# A nanobody against the transcriptional repressor YtrA

Our target is the HTH-type transcriptional repressor YtrA, from Bacillota.

Target sequence: MQLKDQIKCAIATGRLRPGEQLPTVRQLAVELRINPNTVSRVYSELEREGLLATRQGKGSFVQEKNVVSPALPVLEKLIDDLLVRALELGFSIDQVMDILQKKVKEAEPIGPEKGKRE

Starting nanobody, numbered sequentially along the chain: QVQLVEYGGGSVQAGGYLRLSCVASGSSFRTNTMGWYRQAPGKERELVASITSVFIEEYADSVKGRFTISRDNAKNTVYLQMNSLKPEDTAVYYCAALVIGDIDRIYWGQGTQVTVSS

The predicted pose of the binder on its target:
């Protein structure tokens, strides 16, 4: 479960870009020191969810998303549901924005090059 | 064959920050685990941080919360953001690529000096 969520997060934040090739099941299993069957299951689940596509003889790739406008209402509804649920859990809108901003910052690879703290 | 070139080293006062970058040339950057190692005078080379092909990060305990590793596969570049620097972070920092194949291999850059003064 942790592996699947991490790959989904990398795709959602753009660190893994549409059309980008993932390692083979064997490569990733060796890289992470886990059972290949776990990697295979994760790849299959992500493919079923439309996040990965298999190209014959070449492996697994991040699904290419060409359509922007038909998906906008879906995204807007997810955000509405997020805000409603956050309020139910006792969070303010400011807190939600702070959390979102933190997660976006965690996805960015580059901070300031040099300087003094504070 | 993978060739690695580090940039961004230098001198900074304690509490400061630096960003290191490592540009890779050669095949298969996207599928390699990338890492930063460091070696202080008279000590063994030690892992500082690593990032897998699916953006899973690991850190040495001594740098957790202060350093962030990231990668940009489009630029074949791996970064190390070093915040809240301490004099004990002074070392030569090496970029490394773990290439998994019939025989696993580690490729090293030439290293870049980071000096943190009191």
């Amino acid at each position: 479960m942790q592996l699947k969520d991490q790959i989904k997060c990398a795709i959602a934040t753009g660190r893994l870009r549409p059309g980008e090739q993932l390692p083979t099941v064997r490569q990733l299993a060796v890289e992470l020191r886990i059972n290949p069957n776990t990697v295979s299951r994760v790849y299959s689940e992500l493919e079923r969810e439309g996040l990965l596509a298999t190209r014959q003889g070449k492996g697994s790739f991040v699904q290419e998303k060409n359509v922007v406008s038909p998906a906008l209402p879906v995204l807007e509804k997810l955000i509405d549901d997020l805000l409603v649920r956050a309020l139910e859990l006792g969070f303010s809108i400011d807190q939600v924005m702070d959390i979102l901003q933190k997660k976006v910052k965690e996805a960015e690879p580059i901070g300031p090059e040099k300087g003094k703290r504070e | 064959q993978v060739q690695l070139v580090e940039y961004g080293g230098g001198s900074v006062q304690a509490g400061g920050y630096l960003r290191l970058s490592c540009v890779a040339s050669g095949s298969s950057f996207r599928t390699n685990t990338m890492g930063w190692y460091r070696q202080a005078p008279g000590k063994e080379r030690e892992l500082v941080a690593s990032i897998t092909s699916v953006f899973i990060e690991e850190y040495a305990d001594s740098v957790k919360g202060r350093f962030t590793i990231s990668r940009d596969n489009a630029k074949n570049t791996v970064y190390l953001q070093m915040n809240s620097l301490k004099p004990e972070d002074t070392a030569v920092y090496y970029c490394a690529a773990l290439v998994i194949g019939d025989i696993d291999r580690i490729y090293w850059g030439q290293g870049t000096q980071v000096t943190v003064s009191s």

Every structure and binding effect we discuss is a computed prediction, not a measurement.

## 1. T52->I

The T52->I variant is predicted to be a far weaker binder than the starting design, our current lead. In the lead, this CDR2 threonine rests against the target's helical residues E31 and L32. With isoleucine, the complex has no reliable model, so there are no new contacts to inspect. Losing the hydroxyl or adding bulk could be responsible. We keep threonine.

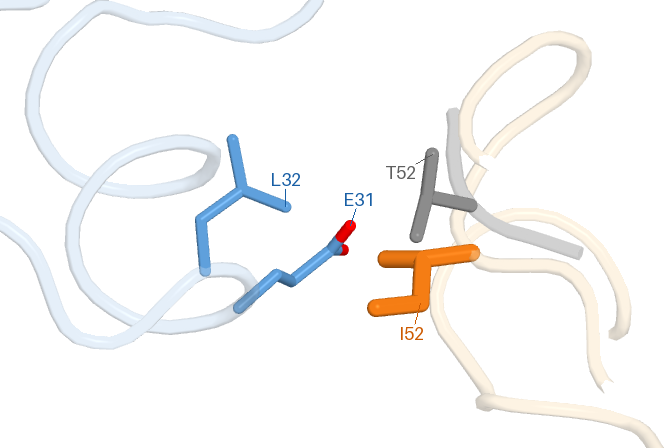
T52->I beside target E31 and L32, with the old side chain in gray, the new one in orange and target residues in blue. These views use one predicted model apiece and draw its polar contacts as dashes; the text goes by what most predictions agree on, which may be fewer bonds.

## 2. R30->Q

Applied to the lead, R30->Q in CDR1 is predicted to be about neutral for binding. Arginine forms a salt bridge with E20 in a target loop, while glutamine lies against the neighboring Q21 instead. The binder's R19 also loses a hydrogen bond, and its V54 loses touch with target P23. The salt bridge apparently contributes little overall, and the lead stands.

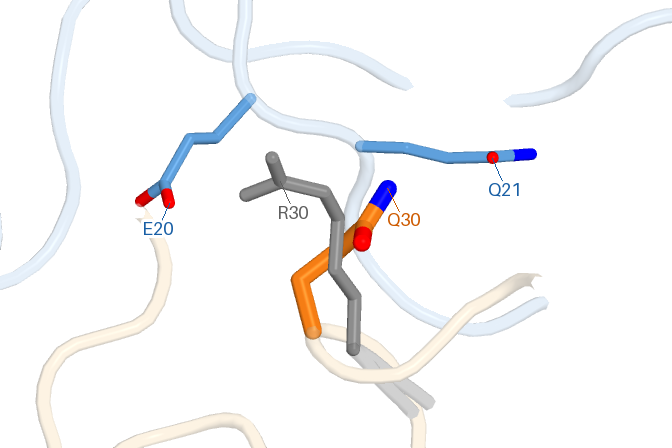
R30->Q with target E20 and Q21.

## 3. S53->T

With S53->T, the nanobody is expected to bind about as tightly as the current lead. This CDR2 serine hydrogen-bonds to target E31 through both backbone and side chain. Threonine keeps the hydroxyl and both bonds, and adds some packing against E31, while the binder's R30 loses its salt bridge. There seems to be room for a methyl group, but without a gain we stay with serine.

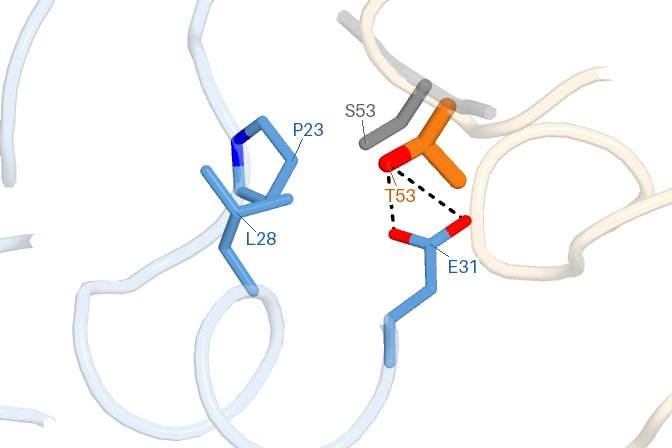
S53->T with target P23, L28 and E31.

## 4. I56->V

With I56->V in place, predicted binding stays roughly level. Isoleucine in CDR2 touches Q6 and L32 on the target's helices, and valine reaches both despite being one carbon shorter. Either branched, nonpolar side chain seems to serve. The lead is unchanged.

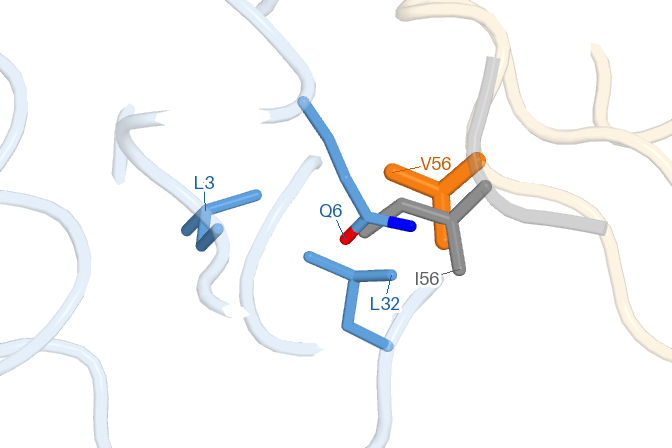
I56->V with target L3, Q6 and L32.

## 5. T52->R

The nanobody carrying T52->R plausibly binds worse than the lead, according to the prediction. Arginine might look like a natural partner for target E31, which threonine touches, yet this variant cannot be placed on the target with confidence. A long, charged side chain may not fit where the compact threonine sits. We set it aside.

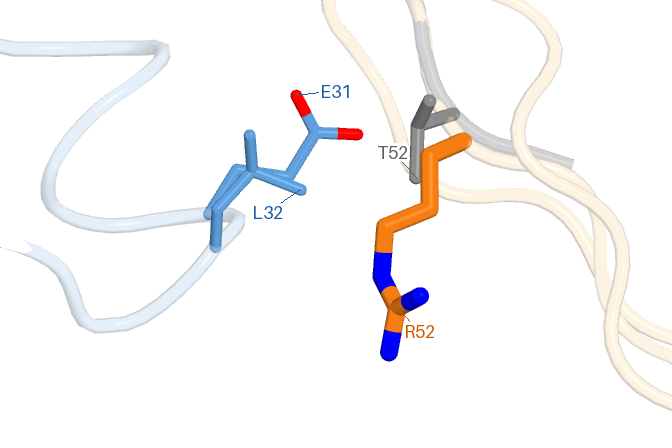
T52->R with target E31 and L32.

## 6. D104->Q

Modeling suggests that, upon D104->Q, the nanobody roughly retains its affinity. This CDR3 position only grazes target V30 with either side chain, so its charge appears to matter little. Elsewhere, framework contacts with the target's C-terminal tail shuffle: binder Q13 gains contact, while S11, R19 and Q81 lose some. The mutation is not kept.

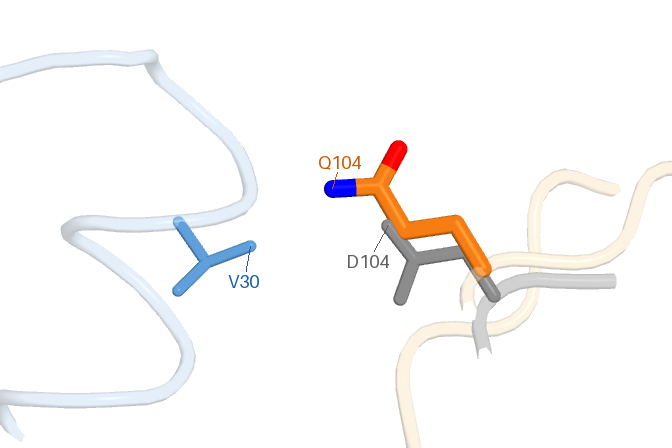
D104->Q with target V30.

## 7. T31->D and S53->Y

The variant combining T31->D and S53->Y is predicted to be a weaker binder than the current lead. In the lead, T31 of CDR1 touches target P23, and S53 makes its two hydrogen bonds to target E31. The variant's binding mode is uncertain. Tyrosine may be too large for the serine's place, and aspartate adds negative charge near an acidic part of the target, but we cannot separate the two effects. Neither goes forward.

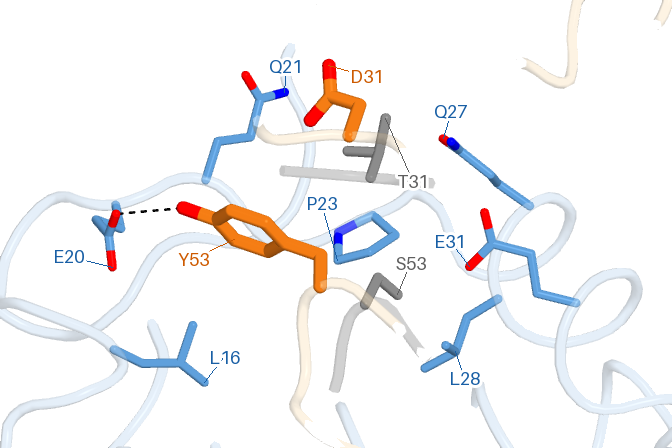
T31->D and S53->Y with target residues including E20, P23, Q27 and E31.

## 8. R30->H

R30->H is predicted to be essentially neutral for binding. The salt bridge to target E20 disappears, and histidine only brushes target Q21. This is our second hint that an exposed ion pair can be dispensable, perhaps because water competes for both charges. The lead stays.

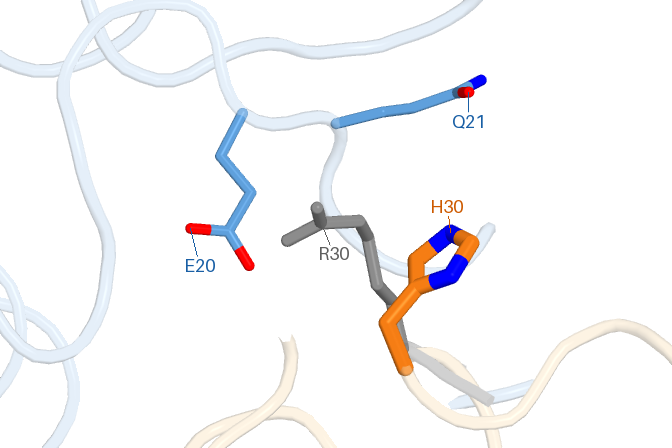
R30->H with target E20 and Q21.

## 9. V54->K and I56->F

With V54->K and I56->F together, the nanobody is expected to bind much more loosely. Its V54 normally nestles among target I7, P23 and L28, and its I56 meets target Q6 and L32. No dependable arrangement emerges for the variant. Burying a lysine in that hydrophobic patch would be costly, and phenylalanine could crowd its neighbors, so either or both may be responsible. We drop the pair.

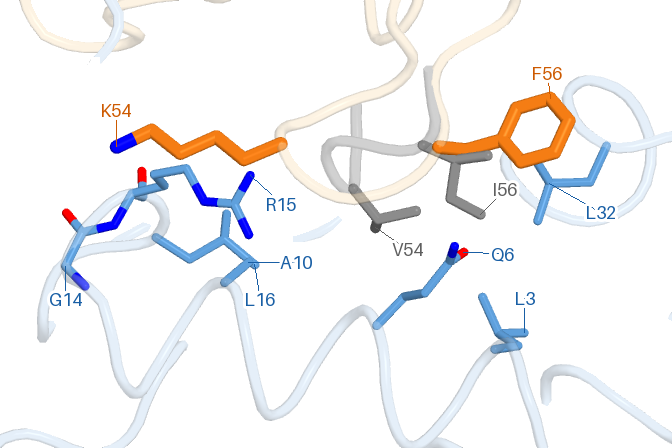
V54->K and I56->F, overlaid on the earlier design's pose, with target residues including Q6, A10, L16 and L32.

## 10. T52->V

With T52->V in place, predicted binding falls sharply. The threonine's contacts with target E31 and L32 again give way to an unresolved complex. Valine is nearly the same size and shape as threonine, so bulk alone is a poor explanation. All three replacements remove the hydroxyl, which suggests that it matters, although we see no hydrogen bond from it to the target. It might help shape CDR2, and we retain it.

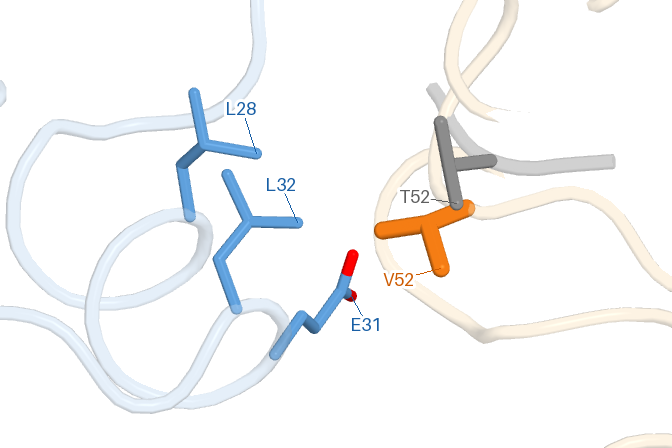
T52->V with target L28, E31 and L32.

## 11. S53->N

On the prediction, the S53->N nanobody plausibly binds worse than the lead. Serine bonds twice to target E31, whereas the asparagine variant finds no convincing placement. Asparagine can donate hydrogen bonds too, but its amide is larger and differently oriented. Since threonine is tolerated, a small hydroxyl side chain seems to be what suits this spot. Serine remains.

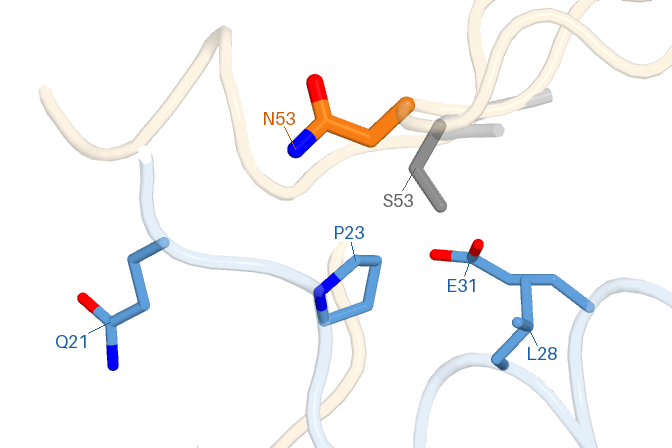
S53->N with target Q21, P23, L28 and E31.

## 12. R30->K

Modeling suggests that R30->K gains affinity for the target. Curiously, lysine makes only glancing contact with target E20, where arginine has a full salt bridge. The contacts do not explain the gain. Glutamine and histidine are neutral here, so simply removing arginine is not enough, and keeping a positive charge near E20 may play a part. This variant becomes the current lead.

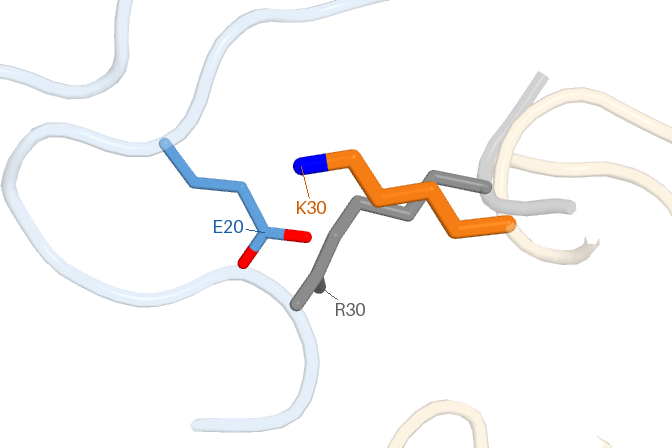
R30->K with target E20.

## 13. S28->D

The S28->D variant is predicted to be a stronger binder than the lead that carries K30. Neither serine nor aspartate at this CDR1 position has a persistent contact with the target, and the only other change is a lost hydrogen bond from binder R19 to the backbone of target G111. An effect on loop shape or overall charge is conceivable, but the contacts offer no answer. We carry D28 forward with K30.

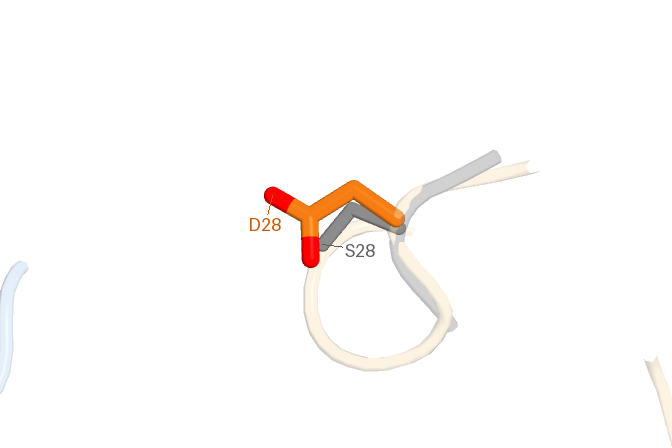
S28->D, with no target residue near enough to be drawn.

## 14. S53->N and V54->I

Applied together, S53->N and V54->I are predicted to be highly detrimental to binding. In the current lead, S53 bonds to target E31 and V54 sits among target L16, P23 and L28. The variant has no trustworthy docked structure. Asparagine alone is already unfavorable in an earlier lead. The larger drop here could mean that isoleucine overfills the patch, but we never see that mutation alone. Both are discarded.

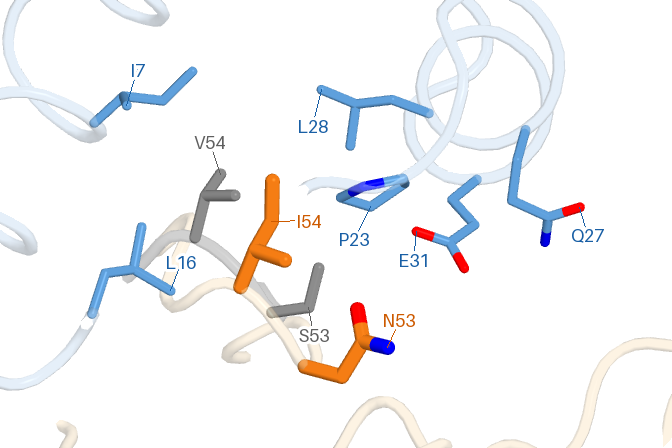
S53->N and V54->I with target I7, L16, P23, Q27, L28 and E31.

## 15. T31->P and I100->V

With T31->P and I100->V, the nanobody is expected to bind more tightly. In the lead, the backbone of T31 hydrogen-bonds to target Q27, and I100 in CDR3 lies along target Q27, V30 and E31. Proline has no lasting contact with the target. Valine keeps Q27 and V30, gives up E31, and makes its own backbone hydrogen bond to Q27.

The whole nanobody also shifts on the target. Its N32 now touches target E31, its T33 trades packing for a backbone hydrogen bond to that glutamate, and its V54 reaches target I7. Proline may stiffen CDR1 and the smaller valine may allow a closer fit, but neither can take the credit alone. Both enter the new lead.

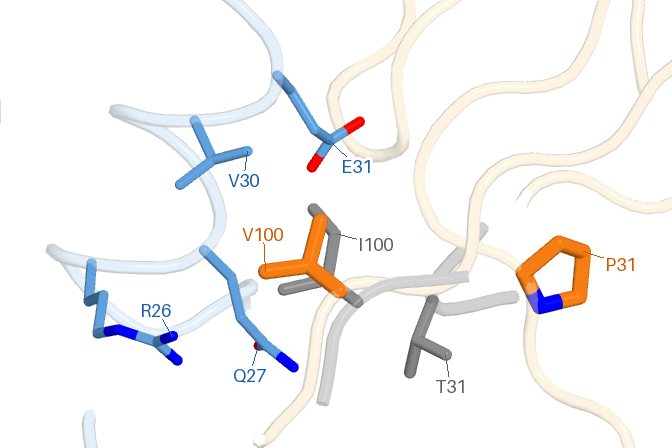
T31->P and I100->V with target R26, Q27, V30 and E31.

## 16. N32->H and V54->K

With N32->H and V54->K in place, predicted binding falls steeply. The lead's N32 leans on target E31, and its V54 contacts target I7, L16, P23 and L28. The variant cannot be positioned reliably. Both variants with lysine at 54 fare very poorly, which fits a penalty for burying charge, though each has a second mutation that may contribute. We keep the lead.

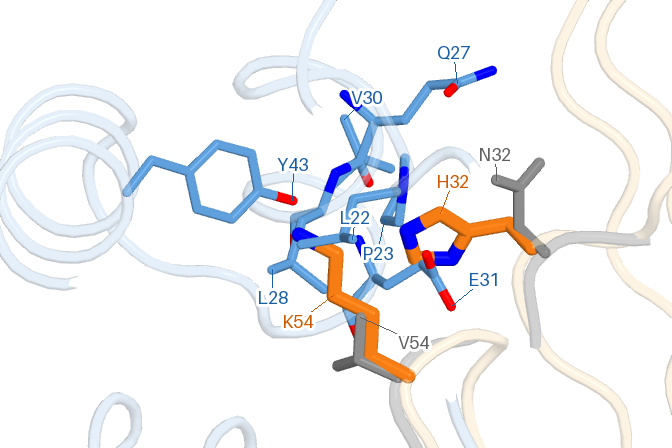
N32->H and V54->K, overlaid on the earlier design's pose, with target residues including P23, Q27, L28 and E31.

## 17. I56->S

The prediction is that the I56->S nanobody plausibly binds worse than the current lead. Serine gains a hydrogen bond to target Q6 but gives up isoleucine's packing against Q6 and L32, and binder V54 loses touch with target L16. Because valine is tolerated here, we can infer that nonpolar coverage is worth more than this hydrogen bond. Isoleucine stays.

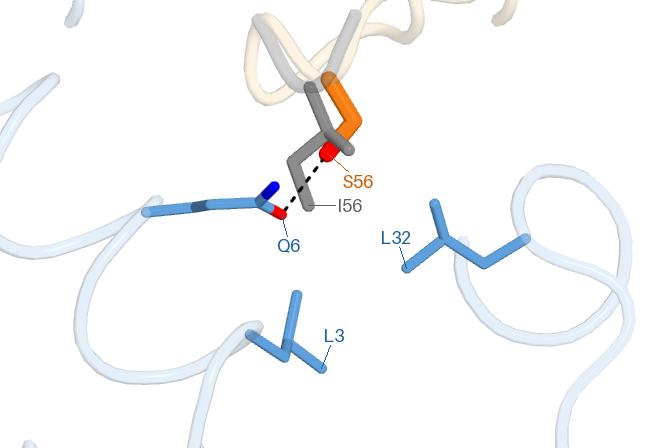
I56->S with target L3, Q6 and L32.

## What this target wants

The best design is variant 15, which carries S28->D, R30->K, T31->P and I100->V. It is predicted to bind far better than the starting nanobody, with a confidently modeled interface.

Final sequence: QVQLVEYGGGSVQAGGYLRLSCVASGSDFKPNTMGWYRQAPGKERELVASITSVFIEEYADSVKGRFTISRDNAKNTVYLQMNSLKPEDTAVYYCAALVVGDIDRIYWGQGTQVTVSS

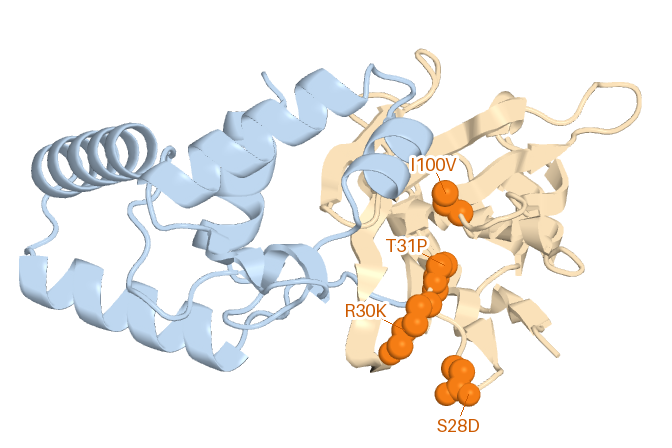
The final complex, with the target in pale blue, the binder in pale orange and side chains that differ from the start as orange spheres.

The predictions favor an interface built around CDR2. Target E31 is the polar anchor: binder T33 and S53 each bond to it through backbone and side chain, with N32 and T52 alongside. Position 52 favors threonine, and position 53 a small hydroxyl side chain, serine or threonine.

Next to that anchor, the models favor nonpolar packing. Binder V54 covers target I7, L16, P23 and L28, and isoleucine or valine at 56 covers target Q6 and L32. Binder F55, never varied here, meets target A10, R15 and L16, while E57 forms a salt bridge with target R15. In CDR3, V100 touches target Q27 and V30, and the backbones of V100 and G101 bond to target Q27 and R26, respectively.

At the periphery, the predictions favor D28 and K30, for reasons the contacts leave open, and P31 paired with V100. The arginine salt bridge to target E20 appears dispensable, and most of the initial framework contacts with the target's tail are absent from the final model.

The changes to avoid, on these predictions, are isoleucine, valine or arginine at 52, asparagine at 53 and serine at 56. Tyrosine at 53 and larger or charged residues at 54 are also suspect, though they appear only in pairs. Throughout, the predicted gains come from around the CDR2 core, with the core's own sequence left intact.